A site made mostly of beta strands poses a mixed chemical problem: a binder must cover nonpolar side chains while satisfying the charges and backbone polar groups among them. Here the site belonged to a DUF5666 domain-containing protein from unclassified Candidatus Omnitrophota, and the binder was a nanobody. All structures and binding effects described below were computed, and none was measured.

Target sequence: MERISNVSVLGVDLTQSKLTVWRKKHDSGRIIDVLTTFFVVKNTQIKDMHSNTLYLTSIKPKDRVTVDFVKEKDGRFIASNVVMVAKLHGRR

Starting nanobody: QVQLVESGGGLVQAGGSLRLSCAASGFTSPIFLFAWYRQAPGKEREWVAAITIQWNSTKYADSVKGRFTISRDNAKNTVYLQMNSLKPEDTAVYYCYVDSRREYWGQGTQVTVSA

Numbering runs sequentially along each chain and follows no antibody scheme. Each round mutated the best nanobody so far, called the baseline.

## Round 1: S29R+D99Y+R102Y

In the binder's CDR3, D99 formed a salt bridge with target K18, and R102 grazed target Q16 and K18. S29, in CDR1, brushed Q16. Relative to the baseline, S29R+D99Y+R102Y was predicted to be detrimental to binding. No reliable pose emerged. Losing the salt bridge was a plausible cause, though D99Y was not tried alone.

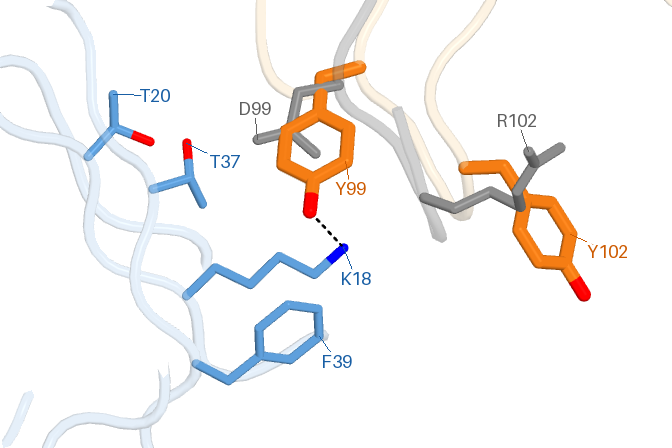
D99Y and R102Y near target K18, T20, T37 and F39, with old side chains gray, new ones orange and target residues blue. Throughout, dashed lines are the polar contacts of just the one model drawn; only those that persist from model to model count as bonds in the text.

## Round 2: S57K+S100A

S57, in CDR2, rested against target P61, while S100, in CDR3, made backbone hydrogen bonds to target Q16 and K18. If tested, S57K+S100A was expected to come out behind the baseline. Its placement was uncertain. Backbone bonds can usually survive a change to alanine, so the long, charged lysine beside P61 was one suspect.

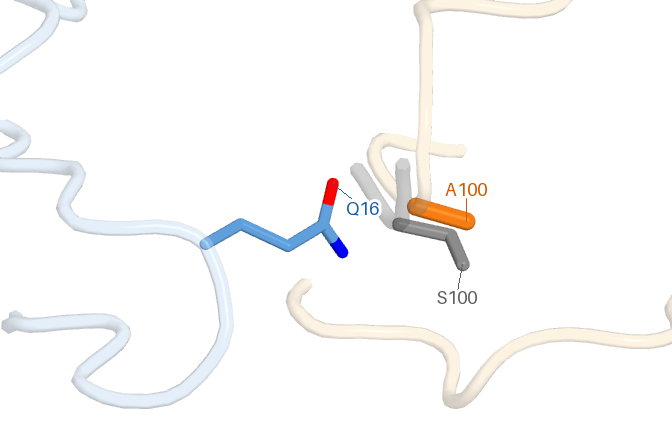
S100A beside target Q16.

## Round 3: F32K+L33V+R102Q

In CDR1, F32 lay across target G11, V12 and D13, and L33 just reached target L10 and T20. R102 skimmed target Q16 and K18. In the predictions, F32K+L33V+R102Q performed worse than the baseline. The complex could not be modelled with confidence. Replacing a flat ring with a flexible cation may have cost packing against the strand.

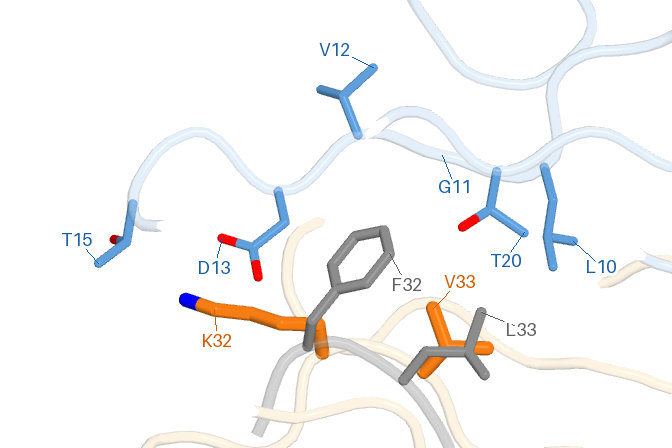
F32K and L33V with target L10, G11, V12, D13 and T20.

## Round 4: F32K+S100Q+R101D

F32 covered target G11 to D13, S100 bonded to target Q16 and K18, and R101 leaned on Q16. Within the binding region, F32K+S100Q+R101D was computed to disfavor binding. There was no dependable pose to inspect. The ring had again been removed, but the CDR3 mutations could also have contributed.

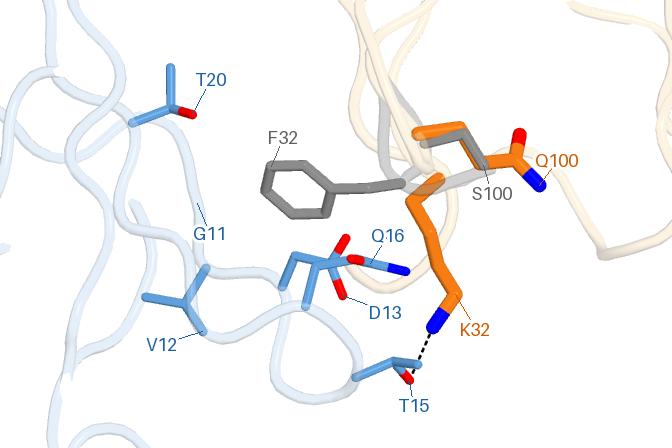
F32K and S100Q with target G11, V12, D13 and Q16.

## Round 5: L33I

Binder L33 made only glancing contact with target L10 and T20. L33I left the predicted affinity about the same and was not kept. Isoleucine settled more closely onto both residues, and framework E44 gained a salt bridge with target K25, while framework K43 approached the like charge of target R30. Either aliphatic isomer apparently suited this position.

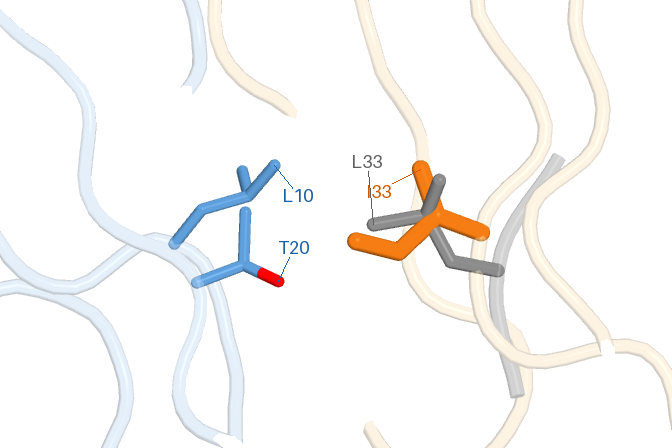
L33I beside target L10 and T20.

## Round 6: F32I+R101S

Binder F32 sat on target G11 to D13, and R101 on target Q16. The computed verdict on F32I+R101S was that it destabilized binding relative to the baseline. No convincing pose was found. Hydrophobicity alone may have been insufficient at position 32, or the arginine's contact may have been missed.

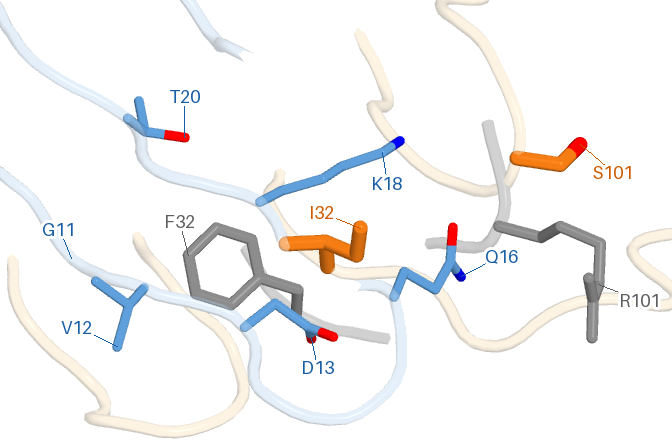
F32I and R101S with target G11, V12, D13, Q16 and K18.

## Round 7: F32W+L33Q+S57T

F32 covered target G11 to D13, L33 lightly touched target L10 and T20, and S57 met target P61. F32W+L33Q+S57T was predicted to harm binding relative to the baseline. Its contacts remained unresolved. Tryptophan might have been too bulky, or glutamine too polar beside L10, but the effects could not be separated.

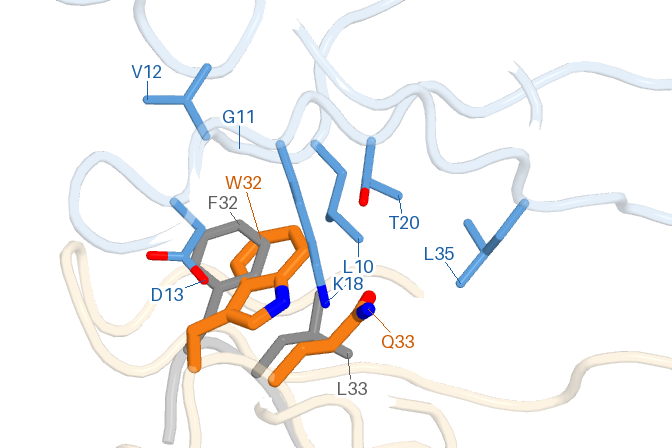
F32W and L33Q with target L10, G11, V12, D13 and T20.

## Round 8: R102K

Binder R102 lay at the fringe of target Q16 and K18. R102K was expected to test level with the baseline and was not adopted. The lysine held no lasting target contact, and binder K43 again neared target R30. The arginine's guanidinium group probably contributed little.

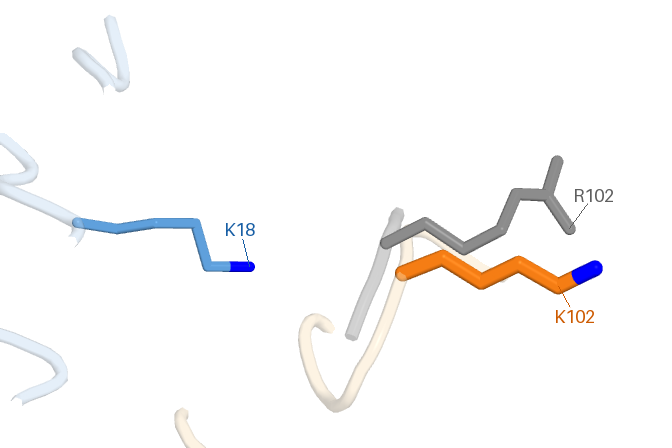
R102K near target K18.

## Round 9: S57P

Binder S57 nestled against target P61. As modelled, the S57P variant performed worse than the baseline, which was still the starting nanobody. It yielded no trustworthy pose. Proline restricts the backbone and lacks an amide hydrogen, so it may have distorted CDR2.

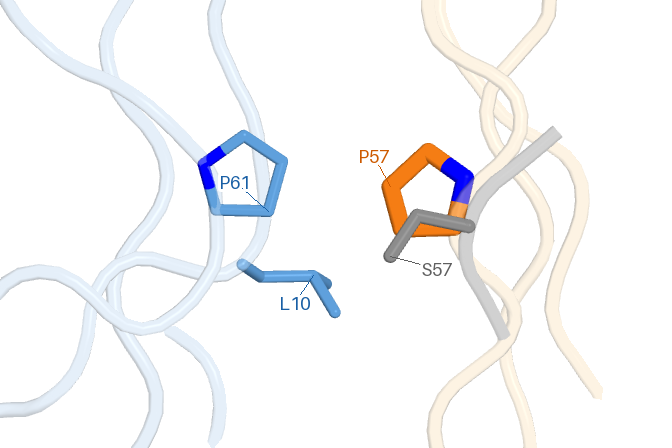
S57P with target L10 and P61.

## Round 10: F32Y

Binder F32 lay on target G11, V12 and D13 through packing alone. F32Y greatly increased the predicted affinity and became the baseline. The tyrosine packed against target V12, D13, K18 and T20, and it hydrogen-bonded to the backbones of G11 and T20 and to the T20 side chain. A phenolic hydroxyl can both donate and accept hydrogen bonds. It likely anchored the ring to these polar groups while preserving the flat packing surface.

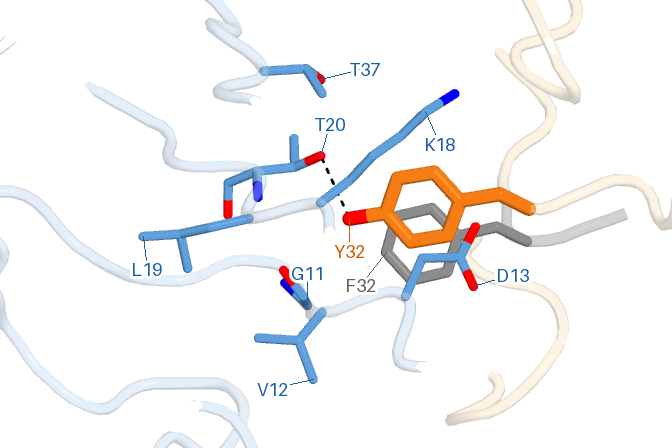
F32Y with target G11, V12, D13, K18 and T20.

## Round 11: Q54Y+S57G+R101K

Q54, in CDR2, brushed target V12 and L14, S57 rested on target P61, and R101 now only grazed target Q16 and K18. For Q54Y+S57G+R101K, the predicted verdict was strongly destabilizing for binding. No pose could be assigned reliably. Glycine may have loosened the loop and lost the P61 contact, or the new tyrosine may have crowded its neighbors.

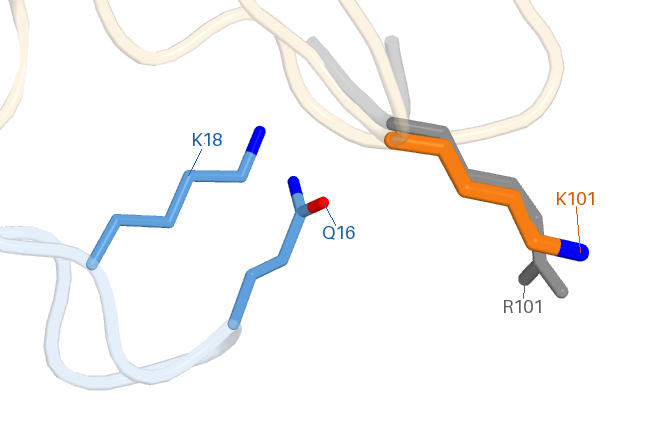
R101K near target Q16 and K18.

## Round 12: Q54K+R101K

Both binder residues were peripheral, Q54 near target V12 and L14, and R101 near target Q16 and K18. Q54K+R101K was computed to favor binding, and both mutations joined the baseline. K54 only skimmed L14, and K101 kept the arginine's faint contacts, so the contacts did not explain the gain.

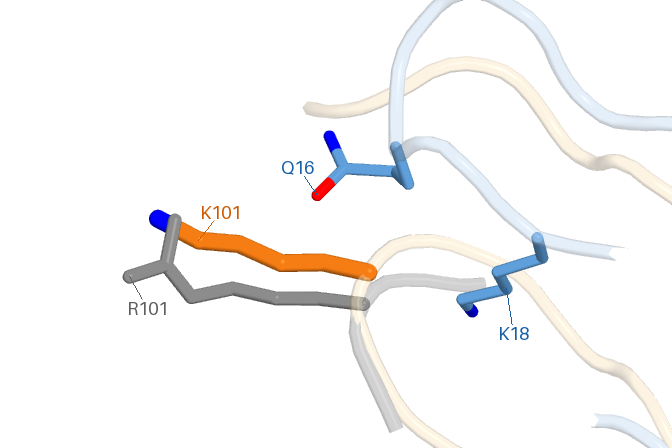
R101K with target Q16 and K18.

## Round 13: L33I+T52V+S57I

L33 now packed against target T20, and T52, in CDR2, against target L10. S57 touched target P61 and hydrogen-bonded to the L10 backbone. L33I+T52V+S57I increased the modelled affinity and was carried forward.

Each new side chain kept its predecessor's packing partner, although the serine's hydrogen bond disappeared. Elsewhere, binder Y32 gained a hydrogen bond to the target V12 backbone, E46 a salt bridge with target R30, and K59 packing against target L10. Nonpolar side chains probably matched L10 and P61 better than hydroxyls did. L33I had been neutral on an earlier baseline, which hinted at the CDR2 pair without isolating either mutation.

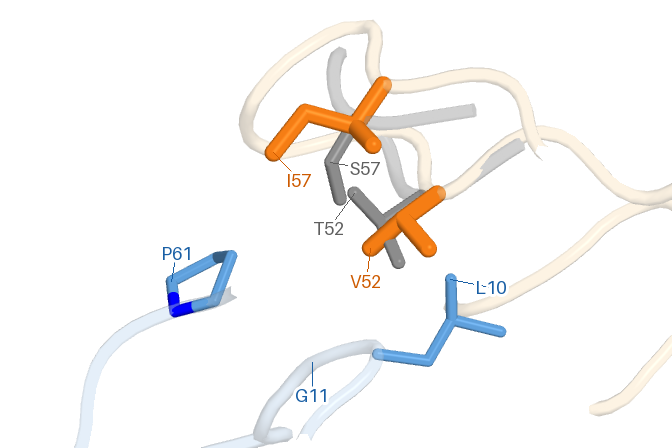
T52V and S57I with target L10, G11 and P61.

## Round 14: Y32D+W55F+K101H

Y32 hydrogen-bonded to target G11, V12 and T20, and W55, in CDR2, covered target G11, V12 and P61. K101 scarcely reached target Q16 and K18. Y32D+W55F+K101H was expected to fall far behind the baseline if tested. Its binding geometry was uncertain. Aspartate removed the ring and could have repelled target D13, a likely contributor to the loss.

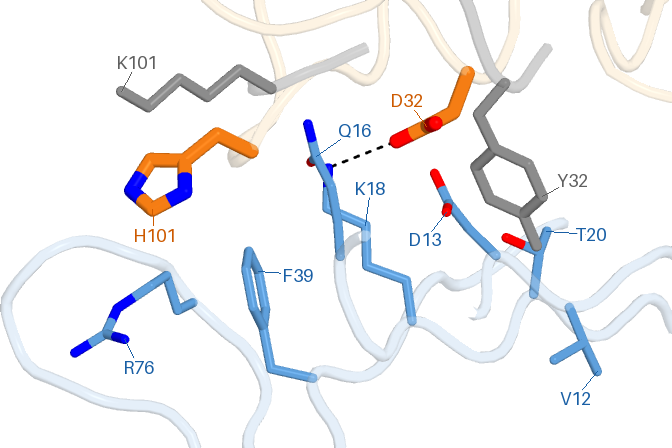
Y32D and K101H with target V12, D13, Q16, K18 and T20.

## Round 15: Y32F+K54Q+K101R

Y32 held its hydrogen-bond network, while K54 grazed target L14 and K101 grazed target Q16 and K18. Y32F+K54Q+K101R, which restored the starting residues, performed far worse than the baseline in the predictions. Phenylalanine still covered target G11 to D13 but lost the hydrogen bonds and the packing against K18 and T20. Q54 made no persistent contact, and R101 stayed marginal. Together with round 10, this implicated the missing hydroxyl, though reversing round 12 may also have mattered.

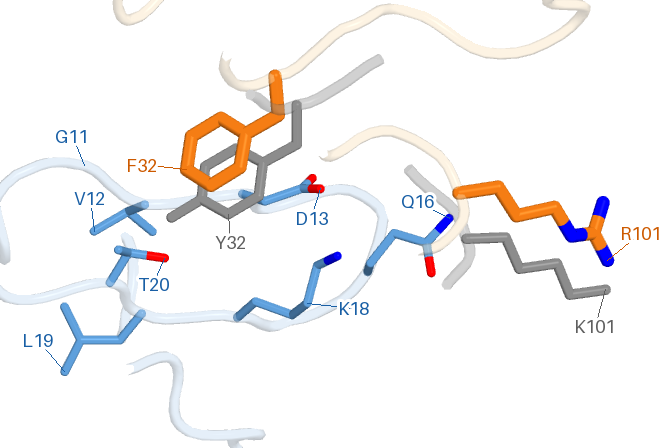
Y32F and K101R with target G11, V12, D13, Q16, K18 and T20.

## Round 16: W55S

Binder W55 spread over target G11, V12 and P61. W55S had a roughly neutral influence on predicted binding and was not retained. Serine made no stable target contact, and binder Y32 lost its packing against G11 and its hydrogen bonds to the V12 and T20 backbones. The contacts did not explain why these losses were tolerated.

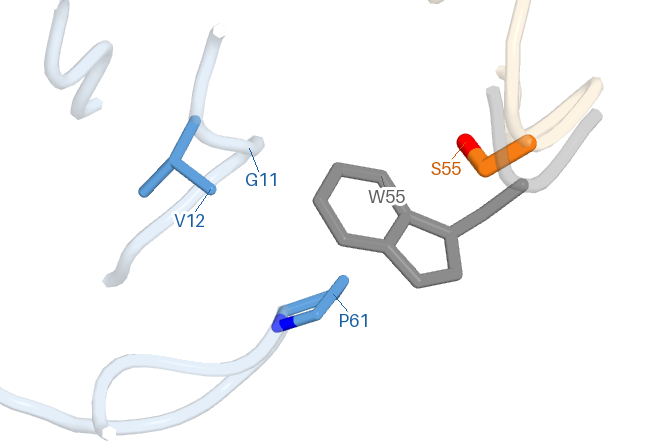
W55S with target G11, V12 and P61.

## What the predictions favored

The best design carried F32Y+L33I+T52V+Q54K+S57I+R101K. It was predicted to bind far better than the starting nanobody, and its interface was modelled with confidence.

Final sequence: QVQLVESGGGLVQAGGSLRLSCAASGFTSPIYIFAWYRQAPGKEREWVAAIVIKWNITKYADSVKGRFTISRDNAKNTVYLQMNSLKPEDTAVYYCYVDSKREYWGQGTQVTVSA

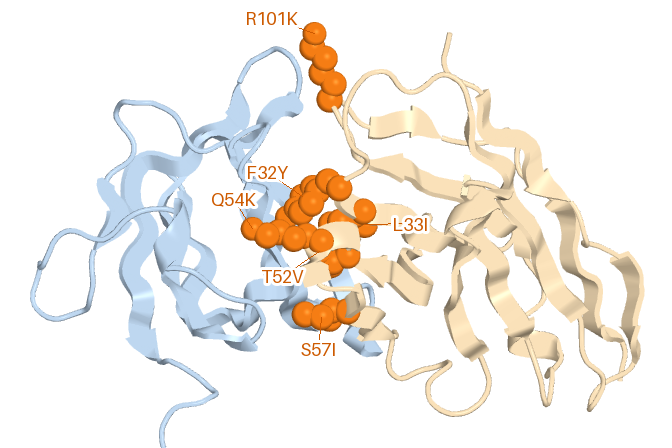
The final complex, with the target pale blue, the binder pale orange and side chains that differ from the start as orange spheres.

Above all, the predictions favored tyrosine at binder position 32, with a ring to cover target G11 to D13 and a hydroxyl to reach nearby polar groups. As a set, aliphatic residues at 33, 52 and 57 suited target T20, L10 and P61, respectively. Lysines at 54 and 101 helped as a pair for unclear reasons, while 55 tolerated serine and 102 tolerated lysine.

Unchanged binder residues completed the interface. W47 covered target W22, D33 and L35, S100 made a backbone hydrogen bond to target K18, and the acids E46, D62 and D99 paired with target R30, K24 and K18. The predictions argued against proline at 57 and phenylalanine in place of Y32. With less certainty, because the mutations came in groups, they also disfavored charged residues, isoleucine or tryptophan at 32, glycine or lysine at 57, and loss of the acid at 99.